# Minibinder designs against an Acinetobacter I42 family protein

The target is a protease inhibitor I42 family protein from an unclassified Acinetobacter, possibly one domain of it.

Target sequence: MTKKVILSLMSSVMILTGCQTSLLGQKKPQADFVYTNQQKCENPVQLKVGQTFRFNAAENVTTGYYWALTSFDDTLLKVEQSYVSDYAKPNMVGVGGTKSFIFTALKSGQTAIELHHGRGGSRYDSVSWQCKIQISDAIQ

Starting binder: MSLEEQYEKYVKEAEEIAKKYGLDPQEAKIALEQLFALGPGTFKIELPNGEVLMVIEAEKDGDELRVRFKVEKLQQ

Predicted structure:
């Protein structure tokens, strides 16, 4: 119960002072569960077959670092990756963006996802993000 | 052509397409690297307003790598 403040203030002072006007270029979430690298996974996340799980993180490859999949079970999950740059000007060096991994539950079971952010996408001296997932059958 | 040669060819193509449309060519290279390593999949690269969308689809069938590039300009 000590985190009630984070729920109200995620939307926070910014929401209270300005309406929740969408940021330019921001779209409605197309996933049933959405996390960033700054949020701990609920461990496990409960999915039904056909539901989606989205991970978003900042990425600027000119730093030499990028997010990569460490592991997932492709018999239980399907993955799509995307990148949206922060700036619409062509050929701007040093522009970052948002990297996304979108997983769709294919079949009931238990699994886990692991991602890492490392130099050249390597696992050496990288930061990882992990989430356990429980998938149940969809309601008929 | 070997898988390595096919991969290098597709990487160059992806980078050139990305550059042509003002998309990040290094992200296009990373997309192919990830698709090559992980097997069949889809990767999307876009500008912030959805003005340009590049879709990269890849699959590996034995010694053959099949990659498709699609670029769309999206309008509201």

All structures here are predicted, and each statement about binding comes from computing their interfaces, not from measurement.

## Helix 2 and the first strand

The first design is E27K+F43L, with the starting binder as the reference. In binder helix 2, E27 rests on target Y83 near the like-charged E59, while F43 in strand 1 lies against target Q81, S82 and K99. My guess from the prediction is that the pair greatly weakens binding. No reliable pose emerges, so neither replacement can be singled out, although lysine might have seemed a good partner for E59.

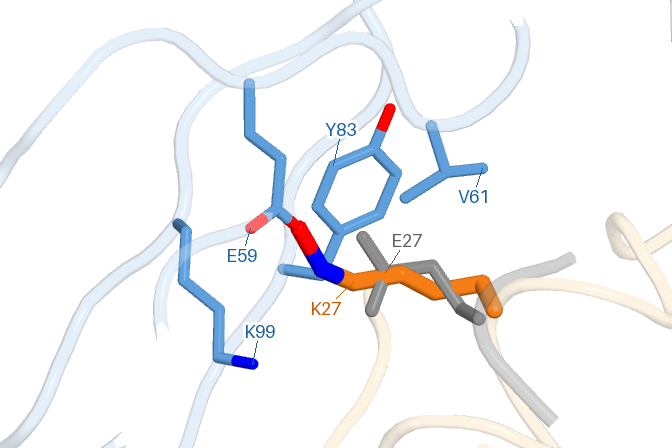
Binder E27K near target E59, V61, Y83 and K99, with the old side chain gray, the new one orange and target residues blue. Here and below, any dashes link polar atoms that lie close in one sampled model; the text follows the consensus of the predictions, so the two can differ.

F43Y+P48A changes the same phenylalanine and the loop proline that sits against target S85, Y87 and A88. Compared with the reference, it produces tighter predicted binding. In a shifted pose, Y43 stays on target Q81 and K99 and hydrogen-bonds to K99. A48 makes backbone hydrogen bonds with target S85, Y87 and K27 and touches D86, while binder N49 reaches target A88. Tyrosine adds a hydroxyl and alanine frees a backbone NH that proline lacks, so either could help. This design becomes the reference.

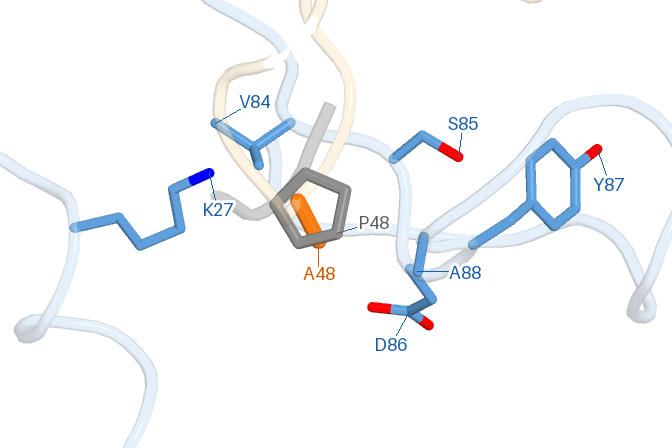
Binder P48A beside target K27 and V84 through A88.

G22L+Q34W replaces a loop glycine that grazes target P90 and a helix 2 glutamine that contacts target A68 and Q81 and hydrogen-bonds to the L69 backbone. The variant is predicted to associate far less readily than the reference. It has no dependable pose. Tryptophan may be too bulky here, or the loop may need glycine's flexibility.

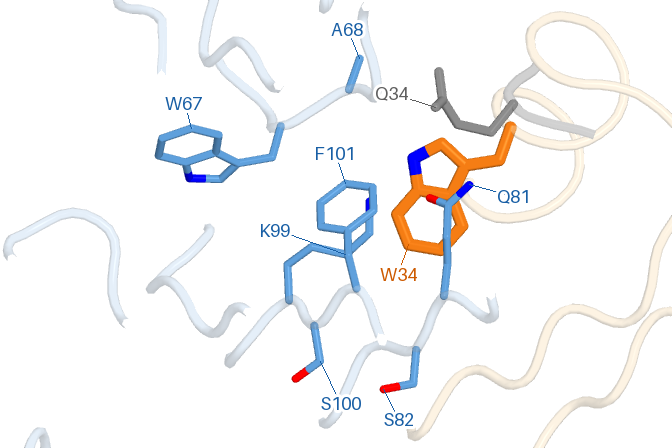
Binder Q34W, laid onto the earlier pose, among target W67, A68, Q81, K99 and F101.

## The strand edge along target E80 to A88

In K44E+L47A, the original K44 forms a salt bridge with target E80, lies against S82 and pairs its backbone with Q81 and Y83. L47 only brushes the target around V84 to P90. I expect the pair to weaken binding greatly. The pose moves: E44 keeps the backbone pairing but forms its salt bridge with target K28, A47 rests on target A88, and binder T42 leaves target E80. An acid beside E80 is plausibly unfavorable, though the lost leucine could matter as much.

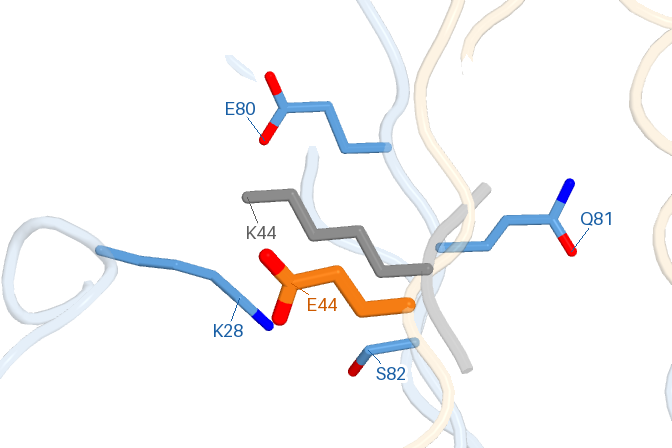
Binder K44E with target K28, E80, Q81 and S82.

Y43N+L47Y replaces the tyrosine bonded to target K99 and the same lightly engaged leucine. Against the reference, it gives much looser predicted binding. In the altered pose, N43 touches only target Q81, and Y47 makes no more contact than leucine did. Asparagine probably lacks the reach and flat surface needed to span Q81 and K99.

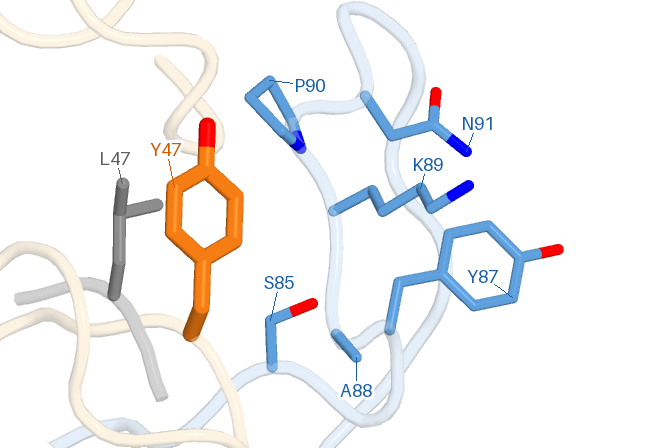
Binder L47Y near target S85 and Y87 through N91.

K44Y+L47A again changes the lysine paired with target E80 and the leucine at the end of strand 1. This variant is modelled as associating far less readily than the reference. Y44 hydrogen-bonds to E80 and keeps the backbone pairing, while A47 only skims target V84. As the pose shifts, binder Q34 loses its bond to target L69, T42 leaves E80, and A48 unpairs from S85. Since position 44 stays engaged, suspicion falls on L47, which may support the binder's own fold.

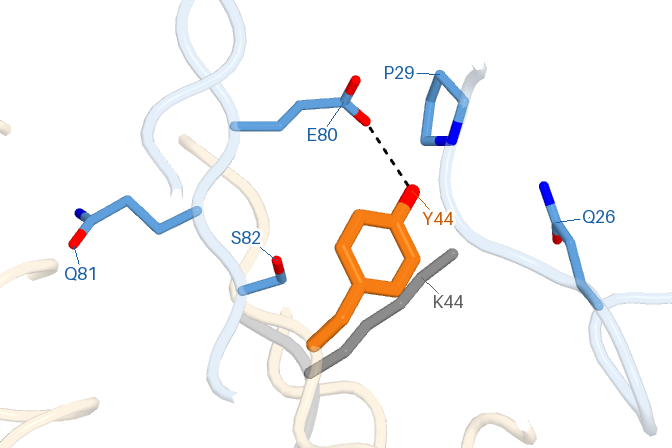
Binder K44Y near target Q26, P29, E80, Q81 and S82, with the old binder laid onto the new pose.

## The helix face over target V61 and Y66

I30A+Q34Y alters binder I30, which covers target V61 and Y66, and Q34, which bonds to the target L69 backbone. My reading of the prediction is that it greatly weakens binding. The binder repositions, A30 has no stable contact, and A48 leaves target D86. Y34 touches target Q81 but bonds to the W67 backbone instead of L69. A lost hydrophobic contact and an oversized ring at 34 are both plausible causes.

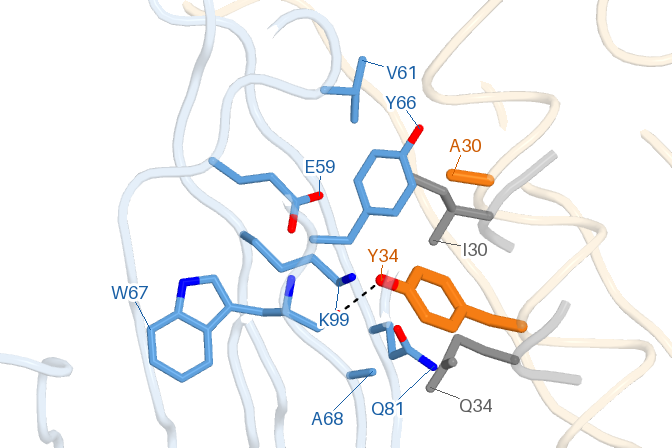
Binder I30A and Q34Y facing target V61, Y66, W67, A68 and Q81.

Y21E+I30R changes a helix 1 tyrosine that grazes target P90, along with the isoleucine on target V61 and Y66. Relative to the reference, it produces looser predicted binding. E21 makes no lasting contact. In the shifted pose, R30 keeps Y66 and bonds to the target W67 backbone, but leaves V61 and approaches the like-charged K99. Binder E33 also loses its hydrogen bond to Y66. This patch seems better suited to a compact hydrophobic side chain.

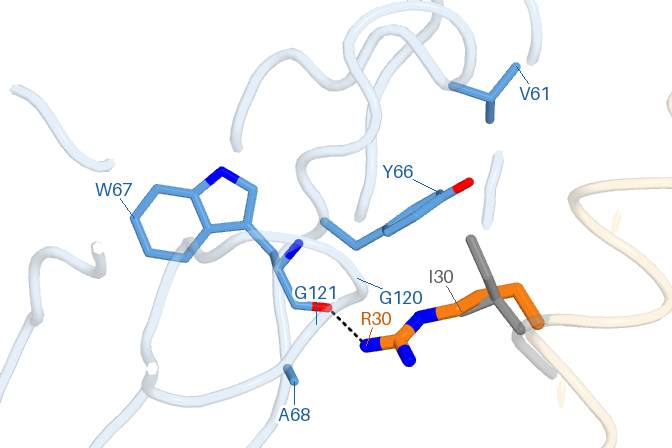
Binder I30R with target V61, Y66, W67, A68 and G120.

## The paired strands and the binder's outer positions

K19T+K44Y replaces a helix 1 lysine with no steady target contact and the lysine that bridges to target E80. The variant is predicted to associate more readily than the reference. T19 remains off the interface, while Y44 hydrogen-bonds to E80, lies against E80 and S82, and preserves the strand pairing. The pose adjusts so that binder Q34 bonds to target Q81 and L38 reaches T70 and F72, although T42 leaves E80.

Tyrosine's ring and hydroxyl apparently can stand in for the salt bridge, but an indirect contribution from T19 remains possible. The contrast with K44Y+L47A adds to the case for keeping L47. This design becomes the reference, retaining Y43 and A48.

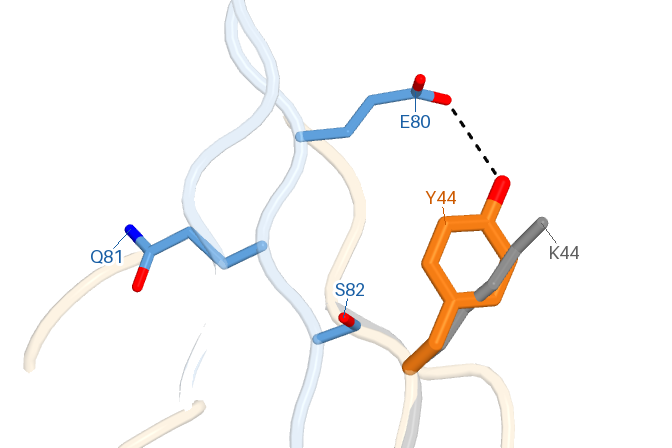
Binder K44Y against target E80, Q81 and S82, with the old binder laid onto the new pose.

I30A+L74A trims the isoleucine on target V61 and Y66 and a strand 3 leucine with no regular target contact. My guess from the model is that it weakens binding. A30 keeps only Y66, A74 grazes target L23, and binder L38 slips off target T70 and F72. The new pose adds contacts from binder Q26 to target T62 and from Y44 and E46 to target L24, evidently without compensating. Losing V61 is a plausible cost, as with the other replacements at 30.

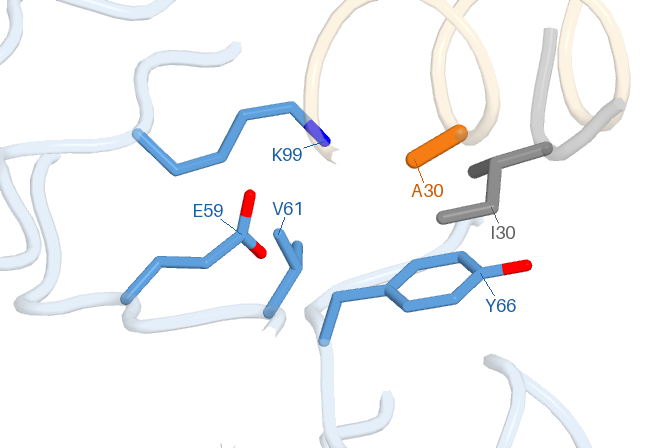
Binder I30A near target E59, V61, Y66 and K99.

I45V+E46A falls in the middle of strand 1. I45 lightly touches target Y83, while E46 pairs its backbone with target Y83 and S85 and rests on V84. Compared with the reference, the design yields much looser predicted binding. No credible pose is found, and the contacts do not explain so large an effect. Alanine can make the same backbone bonds, though it favors strands only weakly.

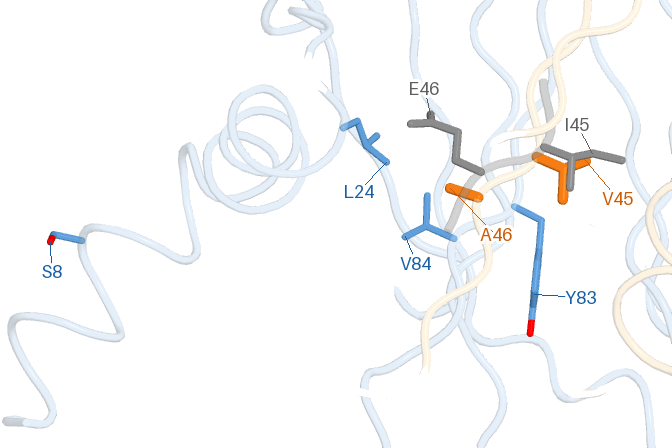
Binder I45V and E46A with target S8, L24, Y83 and V84.

Y43F+I45T removes the hydroxyl from the tyrosine on target Q81 and K99 and makes the isoleucine near target Y83 polar. The variant is expected to associate less readily than the reference. F43 leaves K99 to lie along Q81 to Y83, and T45 bonds to the Y83 backbone. Helix 2 resettles, gaining contacts with target E59, W67 and Q81, but binder E33 loses its bond to Y66 and Q34 leaves Q81. The result fits a useful bond from Y43 to K99, without isolating it.

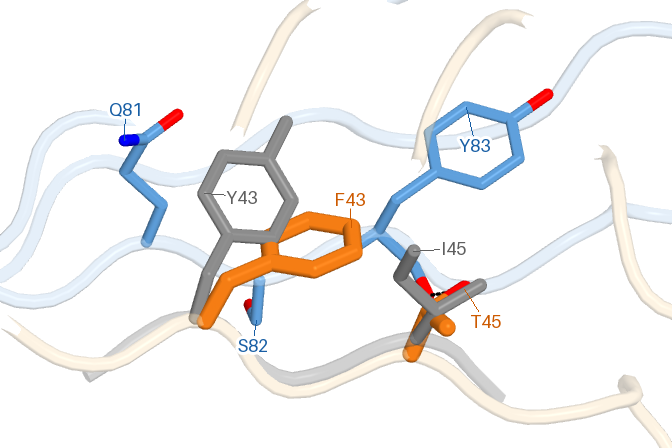
Binder Y43F and I45T along target Q81, S82 and Y83, with the old binder laid onto the new pose.

N49S+L53N changes a loop residue and a strand 2 residue, neither in steady contact with the target in the reference. I expect it to weaken binding. S49 just brushes target Y87 and N53 stays clear. The pose shifts, costing binder Q34 its bond to target Q81 and L38 its contact with T70. The effect is probably indirect, perhaps through poorer packing within the binder.

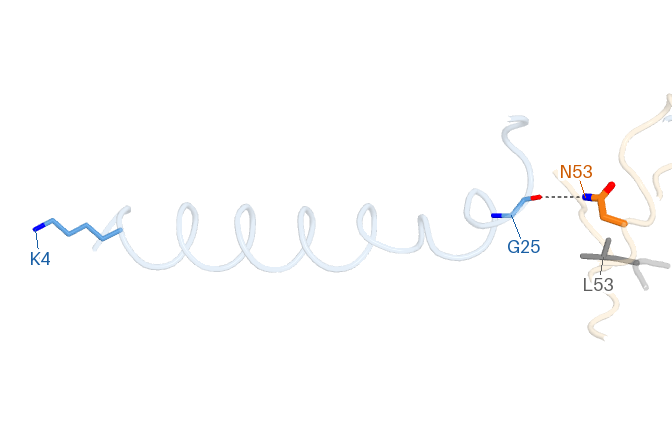
Binder L53N with target K4 and G25.

T42V+E72N replaces T42, whose backbone pairs with target Q81, and E72, a strand 3 residue off the interface. Set against the reference, it produces looser predicted binding. V42 keeps the pairing, N72 stays uninvolved, and binder Y43 gains target S82. However, binder Q34 loses its hold on both target L69 and Q81 in the new pose. Contacts at the replaced positions do not account for this.

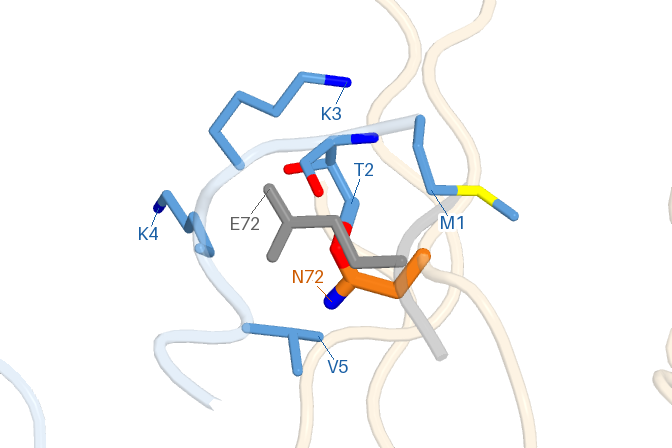
Binder E72N near target M1 through V5, with the old binder laid onto the new pose.

## The margins of the interface

E27A+A48P removes the acid that rests on target Y83 near E59 and restores proline where A48 pairs with target S85 and touches D86. The variant is predicted to associate less readily than the reference. A27 keeps Y83, while P48 touches D86 and Y87 but loses the S85 backbone bond. With the shift in pose, binder Q34 loses its bonds to target L69 and Q81, and L38 leaves T70. Proline's missing NH is a likely contributor, and relieving the charge clash with E59 does not rescue the pair.

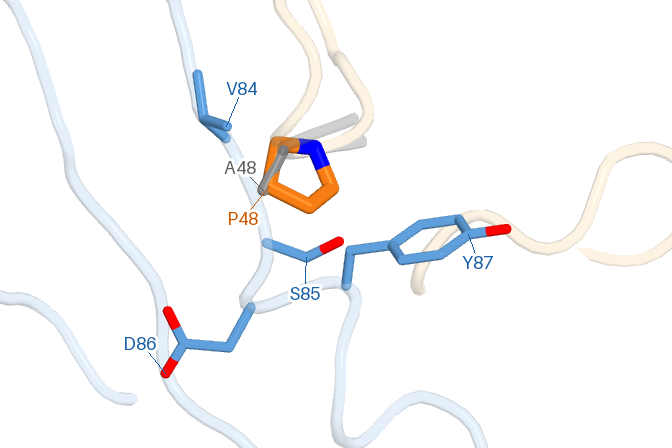
Binder A48P beside target V84 through Y87, with the old binder laid onto the new pose.

I45K+E72K puts lysines in place of the isoleucine that grazes target Y83 and the glutamate away from the interface. My guess from the prediction is that it greatly weakens binding. No trustworthy pose remains. Because I45 has so little target contact, it may chiefly serve the binder's own packing, which a charge could disrupt.

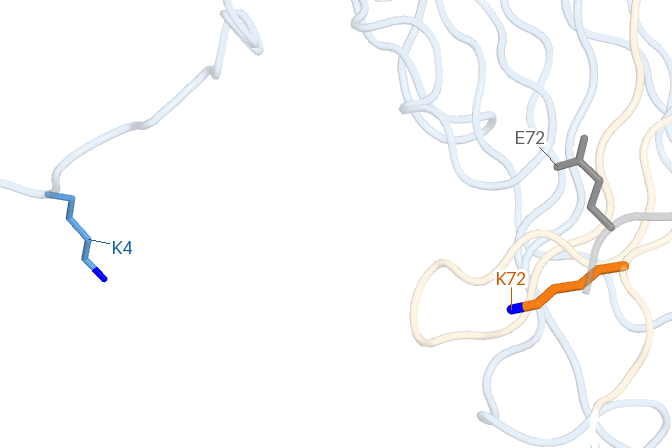
Binder E72K near target K4.

## What the target wants from a binder

The best design overall is the one from the K19T+K44Y step, which carries K19T+F43Y+K44Y+P48A relative to the start. Its interface is confidently modelled, and it is predicted to bind better than the starting binder.

Final binder: MSLEEQYEKYVKEAEEIATKYGLDPQEAKIALEQLFALGPGTYYIELANGEVLMVIEAEKDGDELRVRFKVEKLQQ

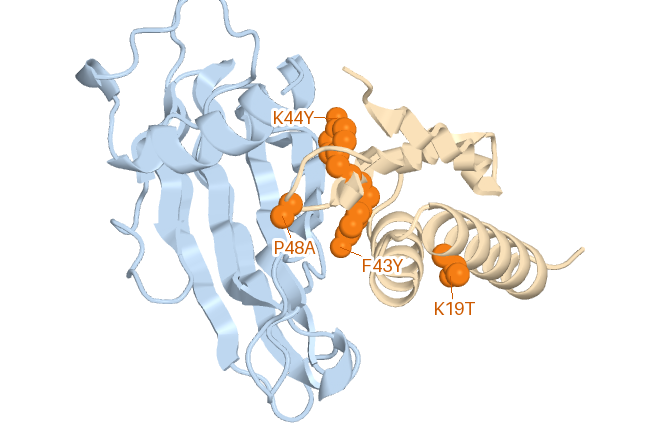
The whole final complex, with the target pale blue, the binder pale orange and side chains that differ from the start as orange spheres.

The predictions favor a binder strand whose backbone, at positions 42, 44, 46 and 48, pairs with target Q81, Y83 and S85. They favor tyrosine at 43 to reach target K99, tyrosine at 44 to cover and hydrogen-bond to target E80, and a residue with a free backbone NH at 48.

On helix 2, they favor a branched hydrophobic side chain at 30 over target V61 and Y66, and a slender polar one such as glutamine at 34 to bond with target L69 and Q81. Binder Q26, E33 and L38, never varied, complete this face against target V61, Y66 and L69 to F72, respectively.

The predictions disfavor small or charged residues at 30, large aromatics at 34, non-aromatic residues at 43, an acid at 44 and proline at 48. They also support leaving binder I45 and L47 intact despite their slight target contact, and give no reason to change E27 despite its nearby like charge. Every design changes two residues at once, so each single-position preference remains an inference.